Interviewer: The target is an archease domain-containing protein from unclassified Candidatus Omnitrophota.

Its sequence is: MKPYELIDHTADIGIKVYGKDLAELFKNAAFAMFDIIADLSSLKNSVTVDIKKDAPNSEELLVAWLDELLYNFYTKGLIFSQFEIVDLNDSHITAKAFGRHIGENRSRLKTEIKAVTYHELKIENKNNIWQTQLIFDV

The starting minibinder is: QPLSREERWDYRFENRDLLNQLLDEAKAAGLSPRQRLRLYFDFFEYLAEEGNVPPSEIPEFIAEHGPYLDR

Designer: All structures and binding effects here are computational predictions rather than laboratory measurements.

Interviewer: The first variant puts glycine in place of binder Glu6 and asparagine in place of Asp10. Both original residues touch target Arg106, Asp10 through a salt bridge. Does predicted binding get worse or better?

Designer: Worse, most likely. Asn10 touches and hydrogen-bonds to target Arg106, but Gly6 makes no lasting contact. Losing the charge pair may hurt, as may putting flexible glycine in a helix.

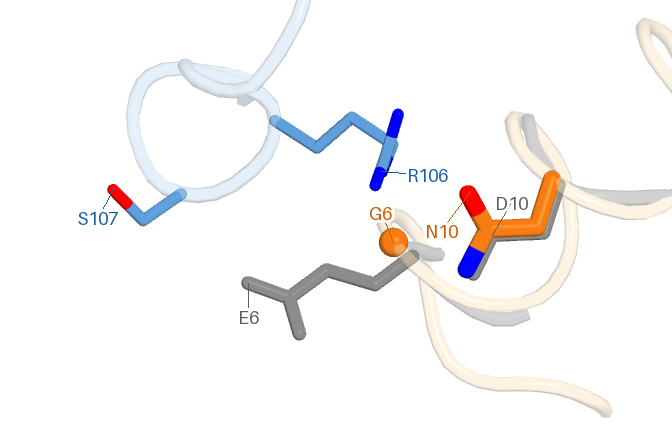
Glycine replacing Glu6 and asparagine replacing Asp10, with old side chains gray, new ones orange, and target Arg106 and Ser107 blue. Each close-up shows one of several predicted models, with close polar atoms joined by dashes; the text counts only contacts that most of the models share.

Interviewer: Binder Arg5 hydrogen-bonds to the target backbone at Leu109 and Lys110, while Phe41 rests against target Tyr74, Glu112 and Lys114. How would tyrosine in place of Arg5 and glutamate in place of Phe41 change the interaction?

Designer: It is predicted to weaken. Tyr5 lies along target Leu109 through Glu112, bonding to the Thr111 backbone. Glu41 still touches target Tyr74 but sits near Glu112, and the two negative charges probably repel.

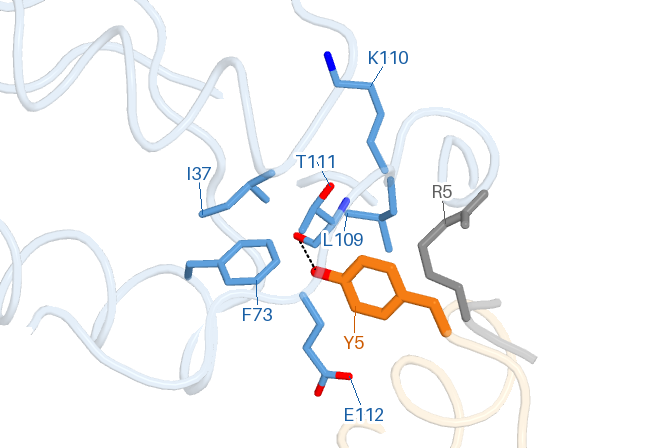
Tyrosine in place of Arg5, with target Leu109 through Glu112.

Interviewer: Binder Arg36 only grazes target Tyr71. Is valine there, with tryptophan in place of the backbone-bonding Arg5, predicted to strengthen or weaken binding?

Designer: Neither; predicted binding stays about the same. Trp5 lies against target Leu109, Thr111 and Glu112, and Val36 meets target Tyr71. The added packing may offset the lost hydrogen bonds.

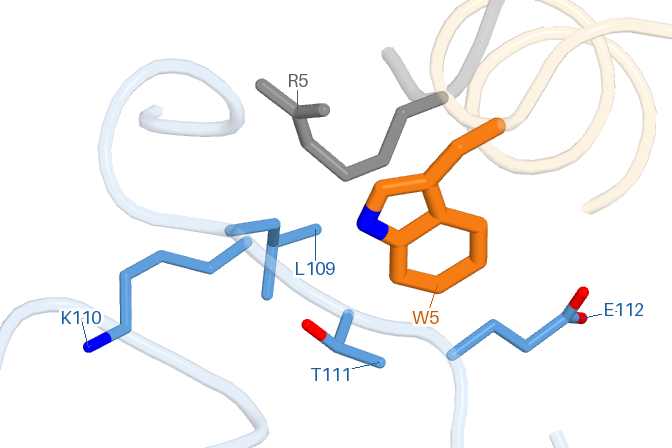
Tryptophan in place of Arg5, with target Leu109 through Glu112.

Interviewer: Binder Leu23, in the first helix, touches target Tyr71 and Thr75. Pro33, in the second, just brushes target Lys53 and Tyr71. What would you expect from phenylalanine in place of Leu23 and isoleucine in place of Pro33?

Designer: Expect much stronger binding, probably; this becomes the working design. Phe23 adds target Tyr74 to its contacts, Ile33 settles against target Asp67, Glu68 and Tyr71, and binder Arg36 now hydrogen-bonds to that Tyr71. Fuller coverage of this target helix probably helps, though neither edit can take the credit alone.

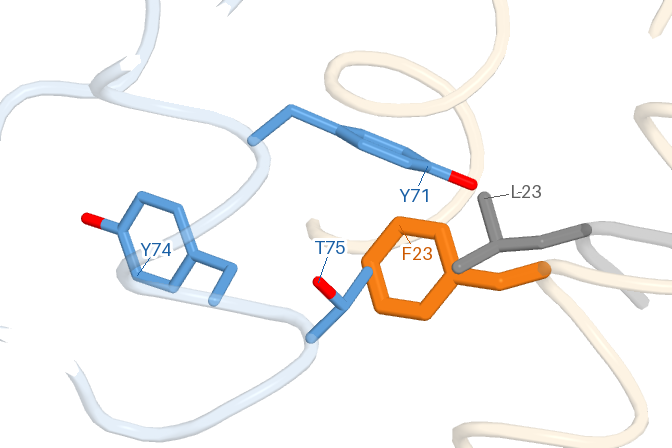
Phenylalanine in place of Leu23, with target Tyr71, Tyr74 and Thr75.

Interviewer: Binder Phe23 and Tyr40 both touch target Tyr74. Does predicted binding get worse or better with isoleucine in place of each?

Designer: Much worse, most likely. Ile23 reaches only target Thr75, and Ile40 hardly meets the target. Despite a new salt bridge from binder Arg38 to target Asp137, the shorter, branched side chains seem to cover the target's tyrosines too poorly.

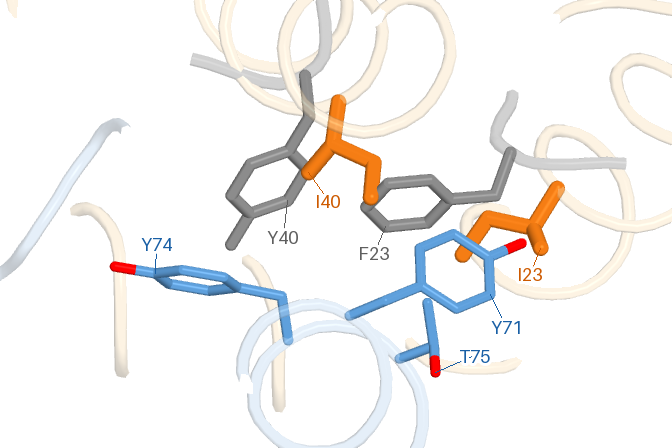
Isoleucine in place of Phe23 and Tyr40, with target Tyr71, Tyr74 and Thr75.

Interviewer: Binder Arg8 forms a salt bridge with target Glu112. How would leucine there, plus asparagine in place of the tyrosine-covering Phe23, change the interaction?

Designer: It would weaken it greatly, according to the predictions. Leu8 only skims target Tyr4 and Leu6, and Asn23 keeps just target Tyr71. The lost charge pair and reduced nonpolar contact could both contribute.

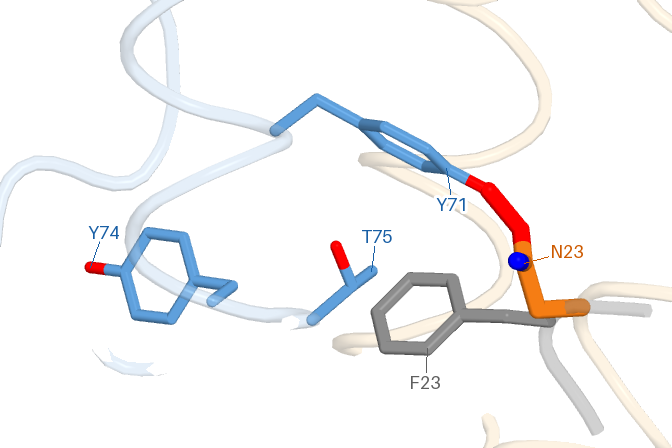
Asparagine in place of Phe23, with target Tyr71, Tyr74 and Thr75.

Interviewer: At those same contacts, is asparagine in place of Arg8, with leucine in place of Phe23, predicted to strengthen or weaken binding?

Designer: Predicted to weaken it sharply. Asn8 scarcely reaches target Glu112, and Leu23 touches only target Tyr71. Again the missing salt bridge is a plausible cause, though it isn't isolated.

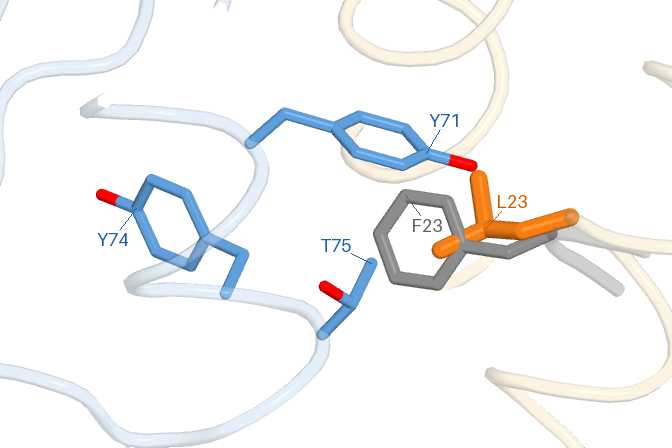
Leucine in place of Phe23, with target Tyr71, Tyr74 and Thr75.

Interviewer: Binder Arg36 hydrogen-bonds to target Tyr71, which Phe23 also touches. What would you expect from phenylalanine in place of Arg36 and leucine in place of Phe23?

Designer: Expect weaker binding, likely. Both new residues contact target Tyr71 and Thr75, but that apparently cannot repay the lost hydrogen bond and reduced coverage of target Tyr74.

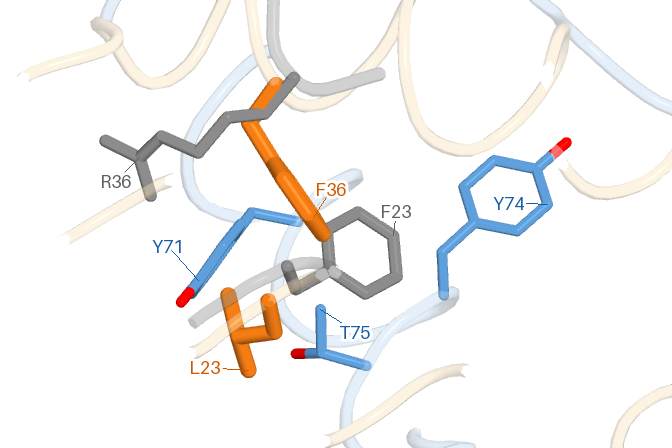
Leucine replacing Phe23 and phenylalanine replacing Arg36, with target Tyr71, Tyr74 and Thr75.

Interviewer: Binder Arg12 pairs with target Glu112, and Phe41 sits against target Tyr74, Glu112 and Lys114. Does predicted binding get worse or better with threonine in place of Arg12 and tyrosine in place of Phe41?

Designer: Far worse, most likely. Thr12 merely grazes target Tyr74, while Tyr41 trades packing against that ring for hydrogen bonds to it and the target's Ile113 backbone. Binder Phe13 gains contacts, but threonine may be too short, or the new tyrosine hydroxyl costly to bury.

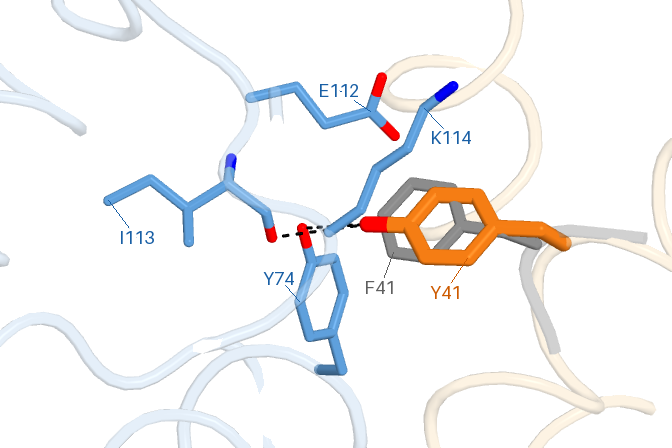
Tyrosine in place of Phe41, with target Tyr74, Glu112, Ile113 and Lys114.

Interviewer: Binder Trp9 touches target Phe73, Arg106 and Leu109, while Asp42 has no lasting contact. How would isoleucine in place of Trp9 and alanine in place of Asp42 change the interaction?

Designer: It likely wouldn't change predicted binding. Ile9 retains target Arg106 and Leu109, and Ala42 stays off the interface. Binder Phe13 now meets target Arg106, perhaps compensating for the lost ring.

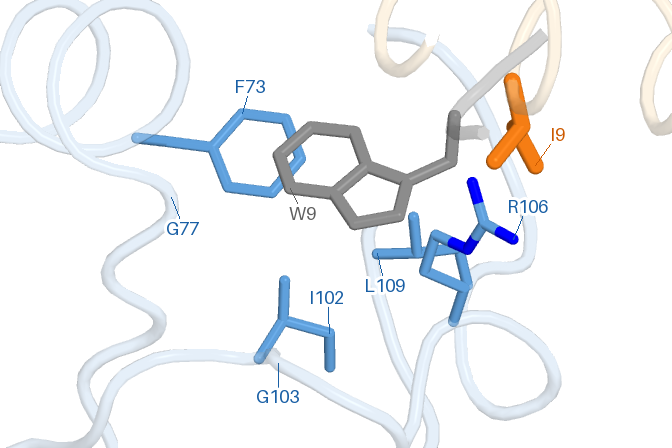
Isoleucine in place of Trp9, with target Phe73, Arg106 and Leu109.

Interviewer: Binder Arg12 has its salt bridge to target Glu112, and Ile33 contacts target Asp67, Glu68 and Tyr71. Is isoleucine in place of Arg12, with methionine in place of Ile33, predicted to strengthen or weaken binding?

Designer: Predicted to weaken it greatly. Ile12 hardly reaches target Glu112, and Met33 loses target Asp67. Binder Arg34, Arg36 and Leu37 also shed contacts, suggesting that the second helix sits less snugly.

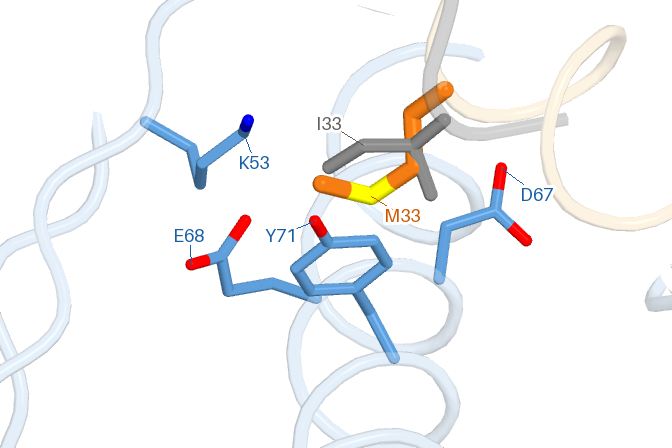
Methionine in place of Ile33, with target Asp67, Glu68 and Tyr71.

Interviewer: What would you expect from methionine in place of that salt-bridging Arg12, plus leucine in place of Phe23, which covers target Tyr71, Tyr74 and Thr75?

Designer: Expect stronger binding, probably; both edits enter the working design. Met12 lies against target Glu112, Leu23 keeps target Tyr71, and binder Asn20 gains a hydrogen bond to the target's Thr75 backbone. Since Leu23 accompanies losses in other variants, long, flexible methionine may be the helpful edit, but the contacts don't settle it.

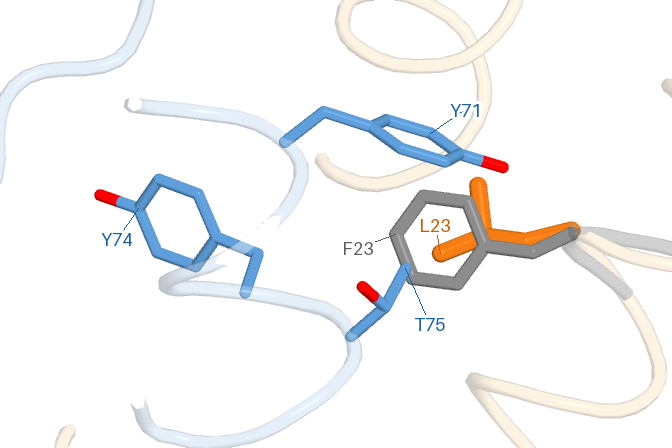
Leucine in place of Phe23, with target Tyr71, Tyr74 and Thr75.

Interviewer: Neither binder Glu6 nor Ala48 now has a steady target contact. Does predicted binding get worse or better with glutamine in place of Glu6 and isoleucine in place of Ala48?

Designer: Better, most likely, making this the working design. Gln6 hydrogen-bonds to the target's Arg106 backbone, binder Met12 shifts onto target Tyr74, and binder Trp9 and Phe13 gain contacts. The first helix may fit more closely. Ile48 stays off the interface, so any contribution from it is unexplained.

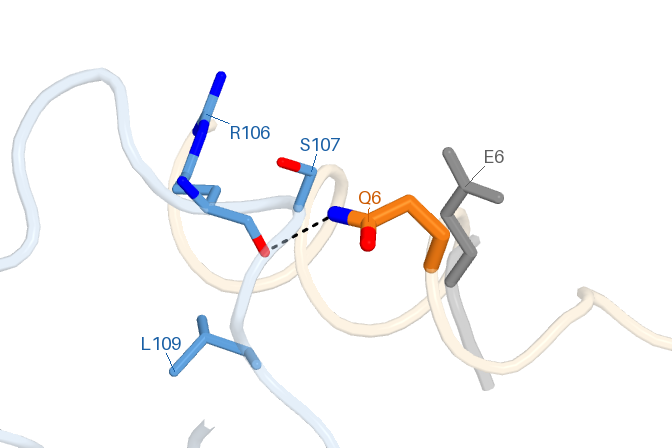
Glutamine in place of Glu6, with target Arg106, Ser107 and Leu109.

Interviewer: Binder Asn20 bonds to target Thr75, and Ile33 touches target Asp67, Glu68 and Tyr71. How would glycine in place of Asn20 and valine in place of Ile33 change the interaction?

Designer: It would be expected to weaken it. Gly20 has no stable contact, and Val33 misses target Glu68. Both edits probably trim away useful reach.

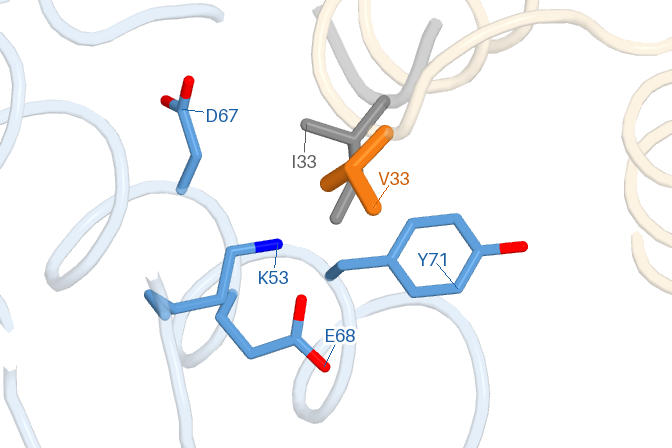
Valine in place of Ile33, with target Asp67, Glu68 and Tyr71.

Interviewer: Binder Phe13 nestles among target Phe73, Gly77, Ile102, Arg106 and Leu109, and Phe41 against target Tyr74, Glu112 and Lys114. Is lysine in place of Phe13, with methionine in place of Phe41, predicted to strengthen or weaken binding?

Designer: Predicted to weaken it severely. The modelled complex is too uncertain to describe its contacts. Removing both rings and placing a charge at a largely nonpolar patch is a plausible cause.

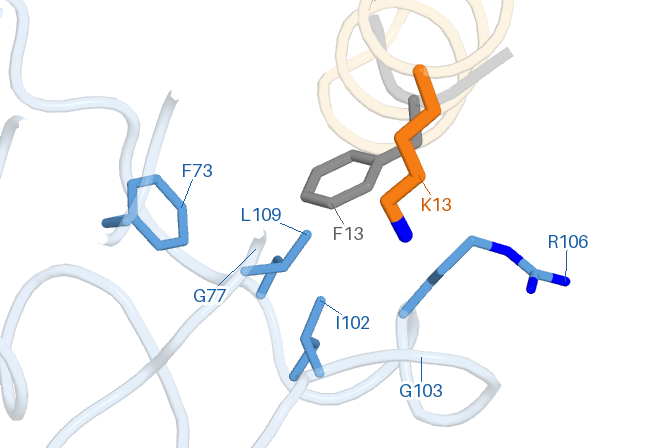
Lysine in place of Phe13, with target Phe73, Ile102, Arg106 and Leu109.

Interviewer: Binder Asp10 pairs with target Arg106, and Ile33 still spans target Asp67, Glu68 and Tyr71. What would you expect from tyrosine in place of Asp10 and asparagine in place of Ile33?

Designer: Expect much weaker binding, likely. Tyr10 only brushes target Arg106, although binder Glu14 takes over the salt bridge. Asn33 hydrogen-bonds to target Glu68 and keeps Tyr71 but loses Asp67, so a polar bond may be a poor substitute for isoleucine's packing.

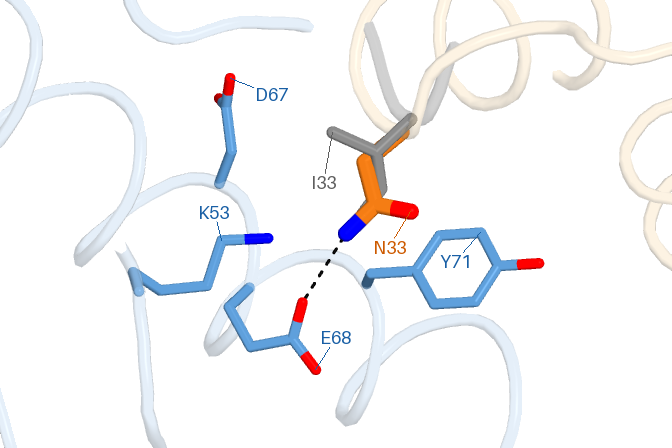
Asparagine in place of Ile33, with target Asp67, Glu68 and Tyr71.

Interviewer: In the working design, Glu14 just skims target Arg106, Asp10's partner. Does predicted binding get worse or better with glutamate in place of Asp10 and isoleucine in place of Glu14?

Designer: Most likely neither. Glu10 preserves the salt bridge, and Ile14 makes no lasting contact. Either acid seems able to serve at position 10.

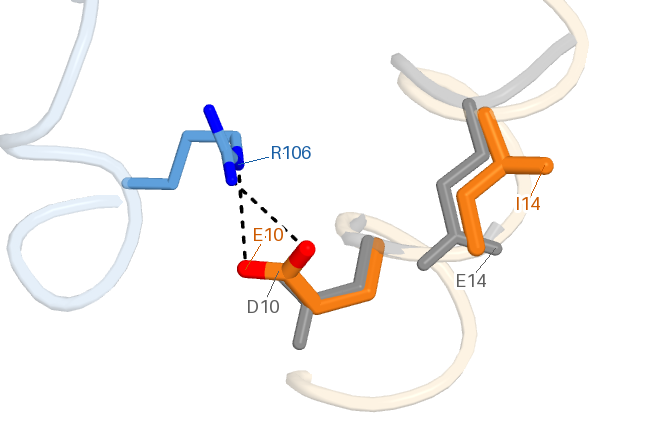
Glutamate replacing Asp10 and isoleucine replacing Glu14, with target Arg106.

Interviewer: Binder Gln6 hydrogen-bonds to the target's Arg106 backbone, and Arg36 to target Tyr71. How would tyrosine in place of each change the interaction?

Designer: It is predicted to weaken greatly. Tyr6 scarcely meets target Leu109, and Tyr36 rests against target Tyr71 without a hydrogen bond. Losing both bonds, and some of binder Phe13's packing, probably explains it.

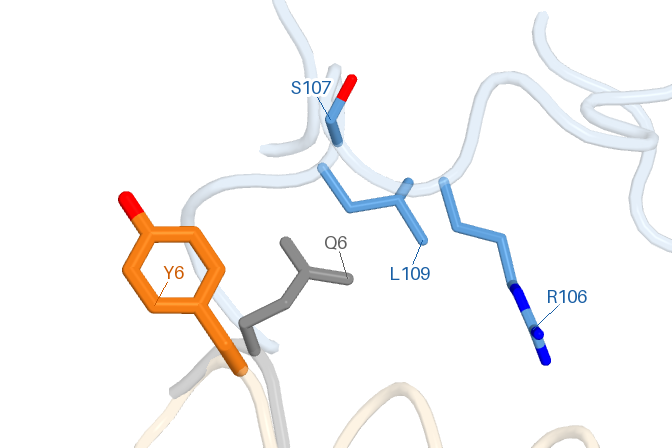
Tyrosine in place of Gln6, with target Arg106, Ser107 and Leu109.

Interviewer: Which design is best overall?

Designer: The one carrying Gln6, Met12, Ile33 and Ile48, with position 23 back at leucine. Its predicted binding is far better than the starting design's.

Its sequence is: QPLSRQERWDYMFENRDLLNQLLDEAKAAGLSIRQRLRLYFDFFEYLIEEGNVPPSEIPEFIAEHGPYLDR

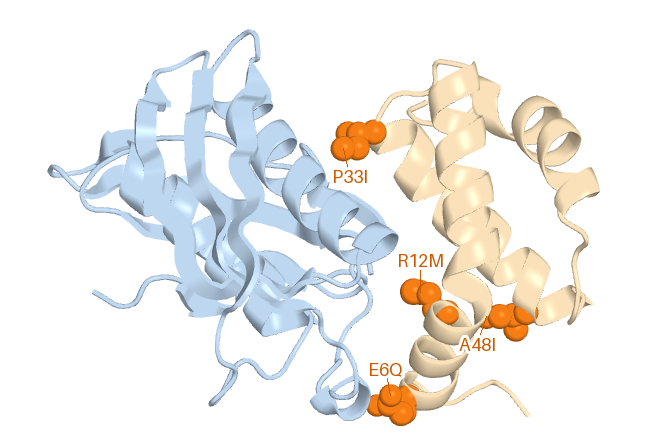
The final complex, with the target pale blue, the binder pale orange, and side chains that differ from the start as orange spheres.

Interviewer: What does this target want from a binder?

Designer: The predictions favor close packing along the target helix bearing Tyr71 and Tyr74, supplied by binder Met12, Leu23, Ile33, Leu37, Tyr40 and Phe41. Variants with isoleucine at 33 fare better than those with valine, methionine or asparagine, while 23 can take leucine or phenylalanine, depending on the other edits. Binder Trp9 and Phe13 cover the nonpolar patch around target Phe73 and Leu109, though isoleucine appears tolerable at 9.

Around that core, they favor matched charges: an acid at binder position 10 for target Arg106, and arginines at 8 and 34 for target Glu112 and Asp67. Binder Arg5, Gln6 and Asn20 hydrogen-bond to the target backbone, and Arg36 to target Tyr71.

They disfavor charged residues at binder positions 13 and 41, short branched ones at 12 and 40, glycine at 6 or 20, aromatic rings at 36, and losing Arg8. Because the edits come in pairs, each of these preferences remains an inference.